Researcher: A binder at this site has to cover exposed hydrophobic side chains while accommodating the serines, charges and loop backbone around them. The target is a putative Se/S carrier protein-like domain-containing protein from Clostridia, and the binder is a nanobody.

The target sequence is: MEKYYLITFENSSGAMKTERYLKAQNFRLAVMPTPTYITKSCGISIRVEEEQGEKVKQLLERGETIYKNLYKKEENEMRKIL

The starting nanobody is: QVQLQESGGGLVQAGGSLRLSCAASGRTPSIILMAWFRQTPGKEREFVAAIEWINGDTLYADSVKGRLTISRGNAKNTVSLQMNVLKPDDTAVYYCAAQGLNEPGNDYYWGQGTQVTVSS

Predicted starting complex, target first:
Amino acid sequence: MEKYYLITFENSSGAMKTERYLKAQNFRLAVMPTPTYITKSCGISIRVEEEQGEKVKQLLERGETIYKNLYKKEENEMRKIL
Amino acid sequence: QVQLQESGGGLVQAGGSLRLSCAASGRTPSIILMAWFRQTPGKEREFVAAIEWINGDTLYADSVKGRLTISRGNAKNTVSLQMNVLKPDDTAVYYCAAQGLNEPGNDYYWGQGTQVTVSS
Repeated sequence: MEKYYLITFENSSGAMKTERYLKAQNFRLAVMPTPTYITKSCGISIRVEEEQGEKVKQLLERGETIYKNLYKKEENEMRKIL
Repeated sequence: QVQLQESGGGLVQAGGSLRLSCAASGRTPSIILMAWFRQTPGKEREFVAAIEWINGDTLYADSVKGRLTISRGNAKNTVSLQMNVLKPDDTAVYYCAAQGLNEPGNDYYWGQGTQVTVSS
């Protein structure tokens, strides 16, 4: 149940810009508090469900919008992908 | 360190309005982001709205767009949430949160929460 992708940001301007961009690309997303163990990041992050993860990953790899890191949440782990 | 104090919660009938306020006090860093989250029992804390302190940009959850408005308050380091056309689904504890400039990472300062209850 707790499998998803998390996009983190340097600052809130980046988070807001990317939220708008992904919404315009018809992603289903949720804004959430950044987990406390992910430091040196904006306090808000964007969650994208697992089904959309590969599409989001490719979009970020192409530099289509601003982000700091992309993480993948598994049952008990949070792994940095990008 | 920083204390956040919410006020303005209460009981209201569906369709009604409430205005929440949150003030930061104590040793206050330069605030860069203030936000509201809400939580119902058994669910994760849900994002409601945020305001970027310097430029005033705002962000809203889809479920509240057009009904709730976040703004800077009249007093220093104060944020408000104007809540209009309230629905029973808006019933929750509302938490104020703030991120300061010199707080690396993702740690918010959190308030204790204020209950909003919307009845039919």

How do they meet?

Modeller: All structures and binding outcomes here are computed predictions, not assay measurements. Numbering runs sequentially along each chain, without an antibody scheme.

The binder's framework residues F37 and W110 rest on target P33, and its F47 on target V31. In CDR1, L33 lies against target S12 and I44. In CDR2, E52 hydrogen-bonds to target S12, while D57 and L59 cover target M16. CDR3 follows the target loop from T34 to G43. Each mutant is made from the best design so far, the template.

Researcher: Could D57->K boost the binder's affinity for the target?

Modeller: No, it is predicted to reduce binding. D57 lies against target M16, whereas the mutant has no reliably placed complex. A plausible cause is repulsion between the lysine and nearby target R20.

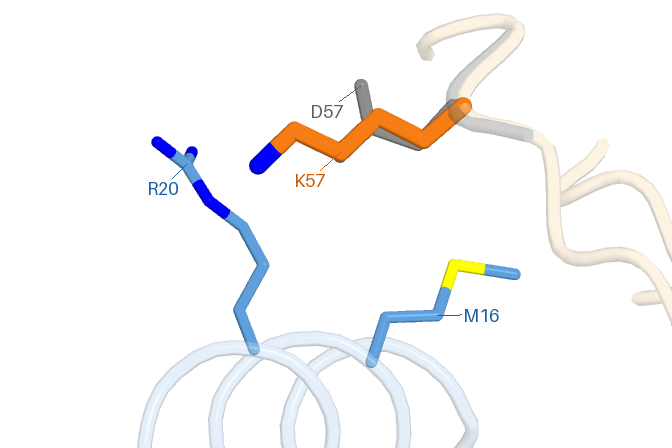
D57->K beside target M16 and R20, with the old side chain gray, the new one orange and target residues blue. Only one of the repeated predictions is pictured each time, with dashes for its possible hydrogen bonds; only those that persist from model to model count as bonds in the text.

Researcher: In which direction do E52->R and D107->R together shift affinity?

Modeller: Downward, in the prediction. E52 contacts target S12 and S13, and D107 in CDR3 grazes target T36. With both acids turned into long, positive arginines, no dependable binding arrangement emerges. Neither replacement can be blamed individually.

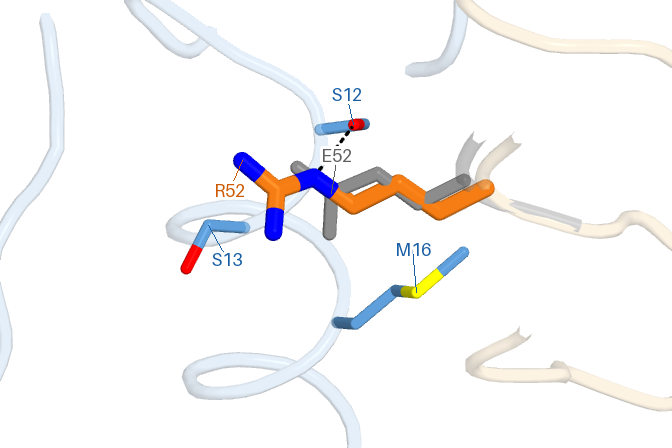
E52->R beside target S12, S13 and M16.

Researcher: Would the N102->D mutant bind less well than the template?

Modeller: No, it is expected to bind about as well, so the template stays. Neither asparagine nor aspartate keeps a contact with the target from this CDR3 position, which may explain why the added charge matters little.

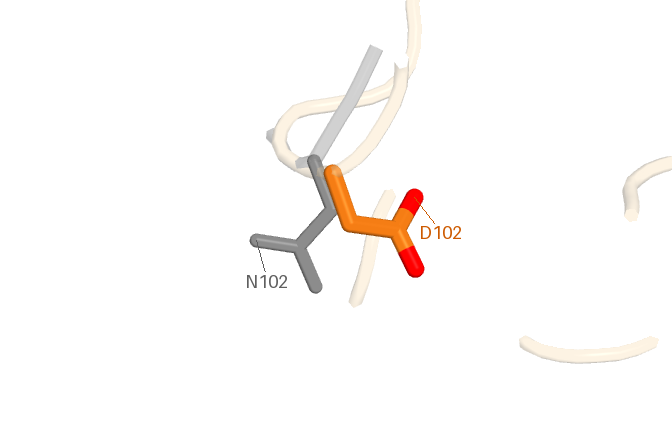
N102->D, with no target residue near enough to draw.

Researcher: Would G105->F strengthen the binder's grip?

Modeller: No, predicted binding stays roughly where it was, and glycine is retained. In CDR3, G105 skims target T39, K40 and S41. The phenylalanine settles against T39, as does binder N106, and binder T58 gains a backbone hydrogen bond to target R20. These extra contacts bring no clear benefit.

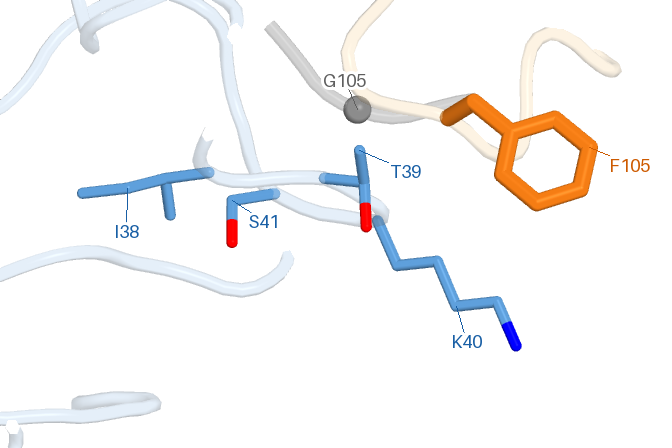
G105->F beside target I38, T39, K40 and S41.

Researcher: Could E52->P boost binding?

Modeller: No, predicted binding falls sharply. The glutamate hydrogen-bonds to target S12 and touches S13, while the mutant cannot be placed with confidence. Proline has no side-chain acceptor for a serine hydroxyl, and its ring may also distort CDR2.

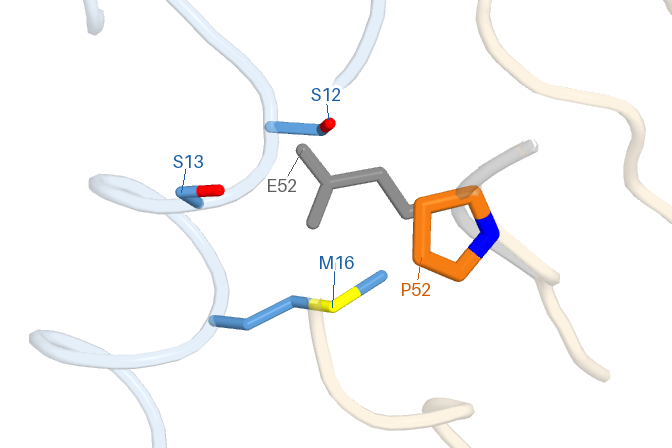
E52->P laid onto the earlier design's pose, beside target S12, S13 and M16.

Researcher: Which way does affinity move with L33->P and D57->N together?

Modeller: Steeply downward, by prediction. L33 sits against target S12 and I44, and D57 against M16, but the mutant's docking is uncertain. Proline could remove hydrophobic cover from I44 or bend CDR1, though this pair alone cannot separate the replacements.

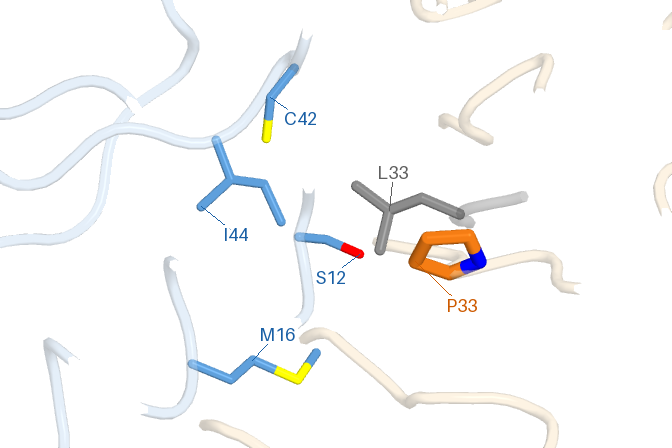
L33->P beside target S12, M16, C42 and I44.

Researcher: Would the L59->Y mutant bind less well than the template?

Modeller: Yes, it is predicted to bind far less well. L59 fits among M16 and E19 on the target's helix and V31 on its strand. No convincing complex forms with tyrosine, suggesting that its larger, hydroxyl-tipped ring does not fit that space.

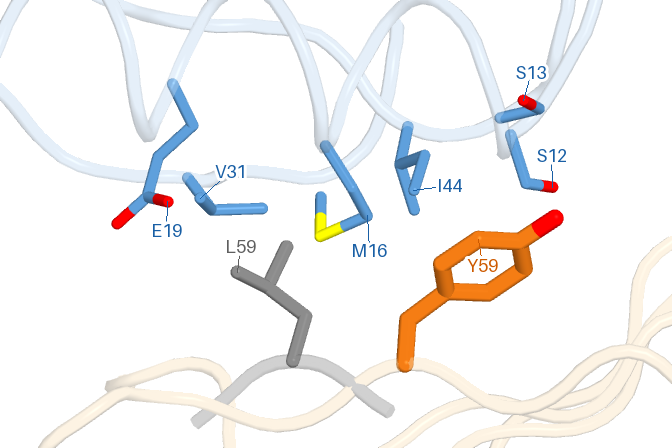
L59->Y beside target S12, S13, M16, E19, V31 and I44.

Researcher: Would L59->E tighten the grip?

Modeller: No, the modelled grip weakens, and the binder's placement becomes unreliable. Glutamate would put a charge where leucine covers target M16 and V31, close to the negative E19. Taken with tyrosine, this suggests that both shape and hydrophobicity matter here.

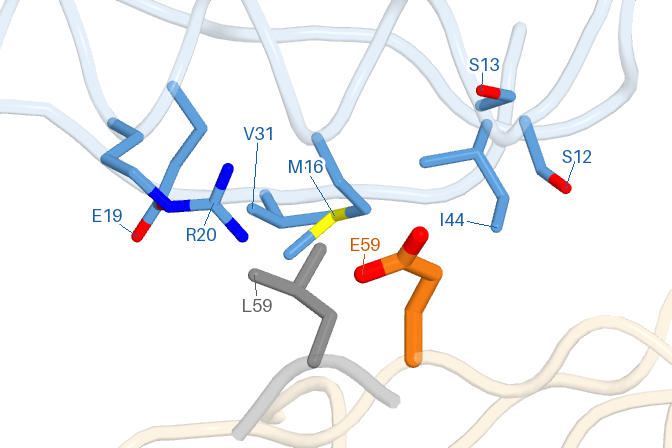
L59->E beside target S12, S13, M16, E19, R20, V31 and I44.

Researcher: Could E52->Y raise affinity?

Modeller: No, a large loss is predicted. In place of glutamate's hydrogen bond to target S12, there is no trustworthy arrangement to inspect. Tyrosine can hydrogen-bond too, but its ring may be too bulky beside the target's helix. Arginine, proline and tyrosine also all remove the carboxylate.

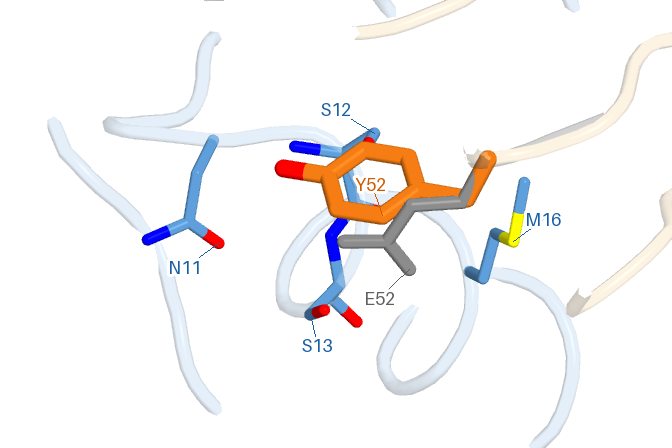
E52->Y laid onto the earlier design's pose, beside target N11, S12, S13 and M16.

Researcher: In which direction does D57->N alone shift affinity?

Modeller: Neither; computed affinity is about unchanged, and the starting design remains the template. Asparagine only brushes target M16, where aspartate rests against it. The negative charge therefore seems dispensable, even though lysine is unfavorable. This also points to L33->P as the main liability in the earlier pair.

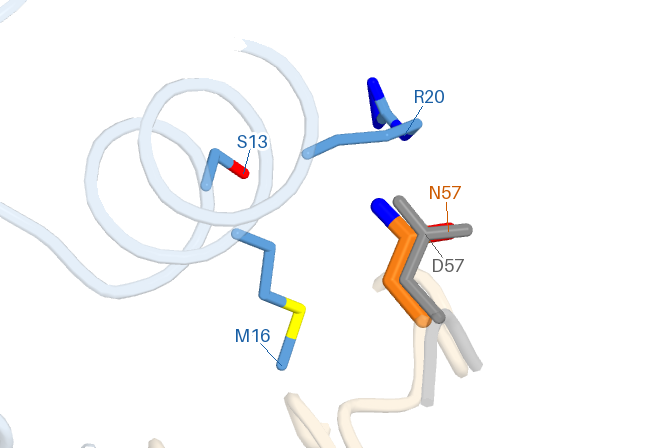
D57->N beside target S13, M16 and R20.

Researcher: Would the D107->L mutant bind less well than the template?

Modeller: No, it is predicted to bind better, and it becomes the template. The aspartate grazes target T36, the leucine makes no persistent contact, and binder N106 loses its packing against target T34. These contacts do not explain the gain.

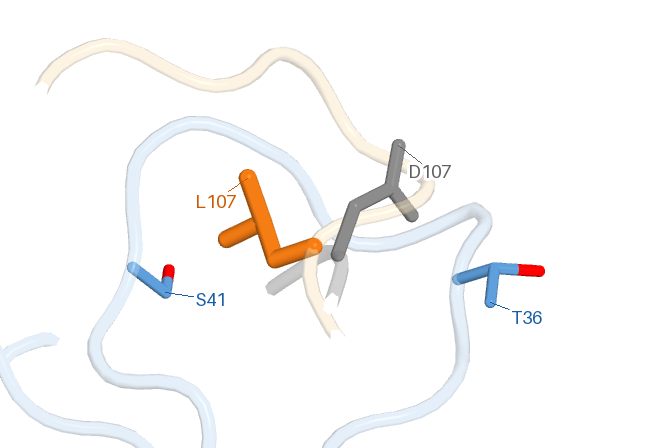
D107->L beside target T36 and S41.

Researcher: Would Q99->R strengthen the binder's hold?

Modeller: No, the predicted hold is much weaker. In the template, Q99 of CDR3 hydrogen-bonds to the backbone of target S41 and G43 and lies against C42. The mutant has no well-defined docking. Glutamine's amide both donates and accepts hydrogen bonds, and the longer, charged arginine probably cannot match its fit to this loop.

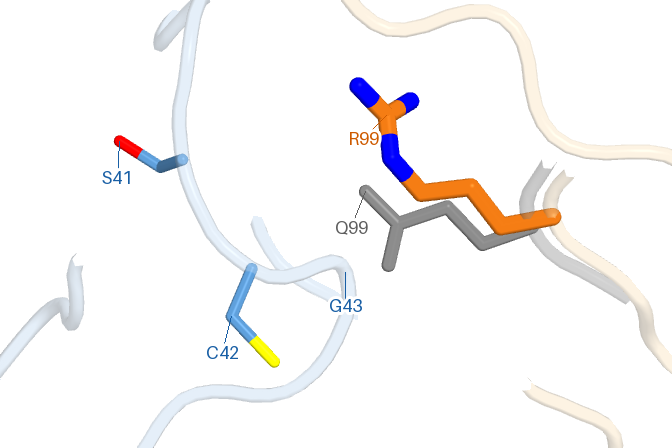
Q99->R laid onto the earlier design's pose, beside target S41, C42 and G43.

Researcher: Could P104->K boost binding?

Modeller: Yes, predicted binding improves, and K104 joins L107 in the template. The CDR3 proline has no lasting target contact, while lysine lightly touches target T39 and K40. Elsewhere, binder D62 comes near the like-charged target E19. Neither change explains the improvement, though removing proline may let CDR3 adopt a more suitable shape.

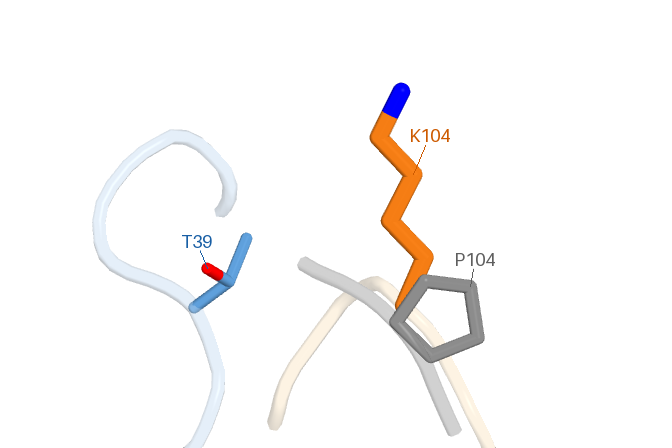
P104->K beside target T39.

Researcher: Which way do E52->D and N106->S together move affinity?

Modeller: Upward, by prediction, and both are carried forward. In the preceding template, E52 touches target S12 without the starting hydrogen bond. Aspartate restores that bond, keeping the charge on a shorter side chain. In CDR3, N106 grazes target T34, P35, I38, S41 and G43, while serine grazes T34, T36, S41 and G43. The restored bond may help, but the credit belongs to the pair.

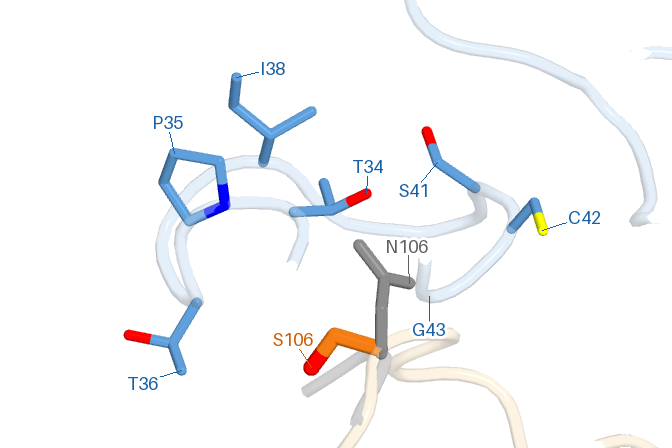
N106->S beside target T34, P35, T36, I38, S41, C42 and G43.

Researcher: Would the L107->A mutant bind less well than the template?

Modeller: Yes, weaker binding is expected. In the current template, L107 has come to rest on target P33 and G43, contacts that alanine does not maintain. Binder Y108 picks up G43, but the backbone hydrogen bond between binder K104 and target K40 disappears. Leucine's bulk may both cover the target and support CDR3.

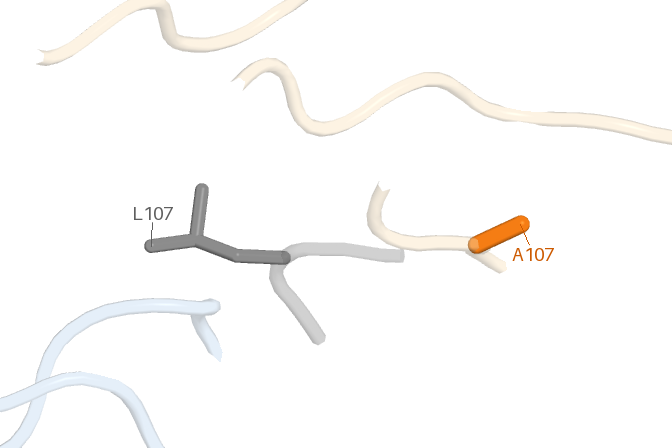
L107->A, with the old binder laid onto the new pose and no target residue near enough to draw.

Researcher: Would T58->N strengthen the grip?

Modeller: No, modelled binding stays about level, so threonine remains. T58 in CDR2 brushes target M16 and R20, and the mutant makes a backbone hydrogen bond to R20. That bond needs no particular side chain, and it also appears with G105->F without a clear gain.

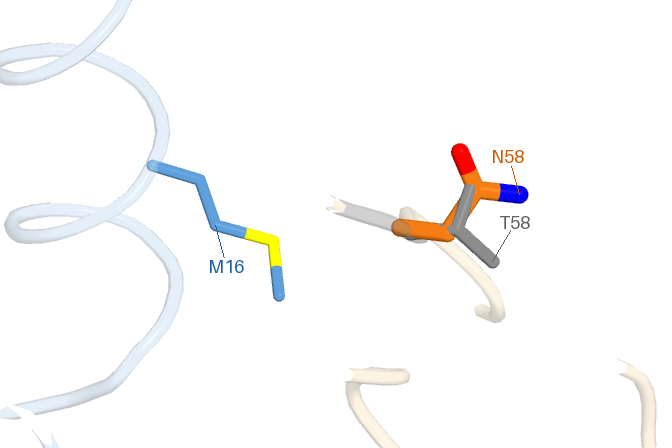
T58->N beside target M16.

Researcher: Could L107->Q increase affinity?

Modeller: No, it is predicted to reduce it. Glutamine gives up leucine's contacts with target P33 and G43. As with alanine, binder Y108 takes up G43 and binder K104 loses its backbone bond to target K40. Since glutamine is similar to leucine in size, hydrophobic character seems to matter as well as bulk.

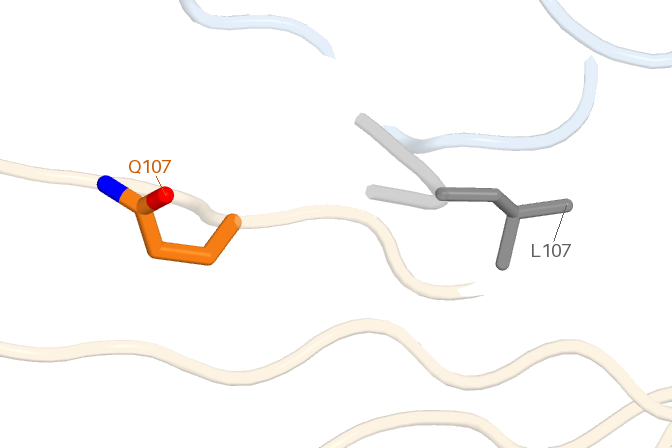
L107->Q, with the old binder laid onto the new pose and no target residue near enough to draw.

Researcher: In which direction does Y108->L shift affinity?

Modeller: Upward; predicted affinity rises, and the mutant becomes the template. Y108 in CDR3 has no stable target contact in the preceding template, whereas leucine lies on target P33 and G43. Binder D52 adds a hydrogen bond to the backbone of target S13 and contact with M16, and binder S106 settles on target T34. In exchange, binder L107 leaves G43, and binder K104 loses its backbone bond to target K40. The smaller, nonpolar leucine may let the interface seat more closely.

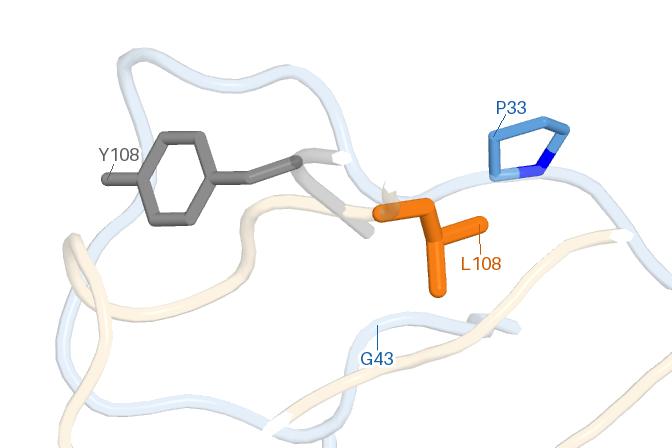
Y108->L beside target P33 and G43.

Researcher: Which design is best overall?

Modeller: The one carrying E52->D, P104->K, N106->S, D107->L and Y108->L. It is predicted to bind far better than the start, with a confidently modelled interface.

Its sequence is: QVQLQESGGGLVQAGGSLRLSCAASGRTPSIILMAWFRQTPGKEREFVAAIDWINGDTLYADSVKGRLTISRGNAKNTVSLQMNVLKPDDTAVYYCAAQGLNEKGSLLYWGQGTQVTVSS

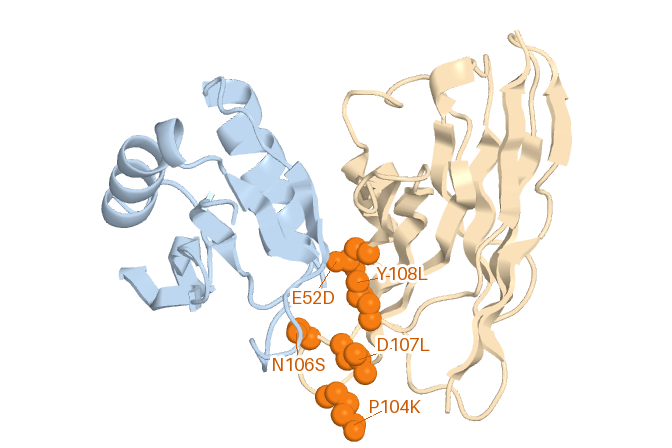
The final complex, with the target pale blue, the binder pale orange and side chains that differ from the start as orange spheres.

Researcher: What does this target want from a binder?

Modeller: The predictions favor leucines over its hydrophobic surface: binder L33 on target I44, L59 on M16, and L108 on P33 and G43. Leucine also does better at binder position 107 than aspartate, alanine or glutamine, although its contacts vary between templates. The binder's aromatic F37, W110 and F47 cover target P33 and V31, but no mutant tests them.

For polar contacts, they favor an acid at binder position 52 facing target S12 and S13, and Q99 bonding to the backbone of target S41 and G43. The best design pairs D52 with S106, which bonds to the backbone of target I38, and has lysine in place of proline at 104. Binder D57 and D62 form salt bridges with target R20 and K23, though D57's charge seems optional in the starting design and D62 is untested.

The predictions argue against proline at binder positions 33 and 52, tyrosine at 52 and 59, glutamate at 59, lysine at 57, arginine at 99, and paired arginines at 52 and 107. Overall, they favor moderately sized hydrophobic side chains on the nonpolar patches, with compact hydrogen-bonding groups facing the target's serines and loop backbone.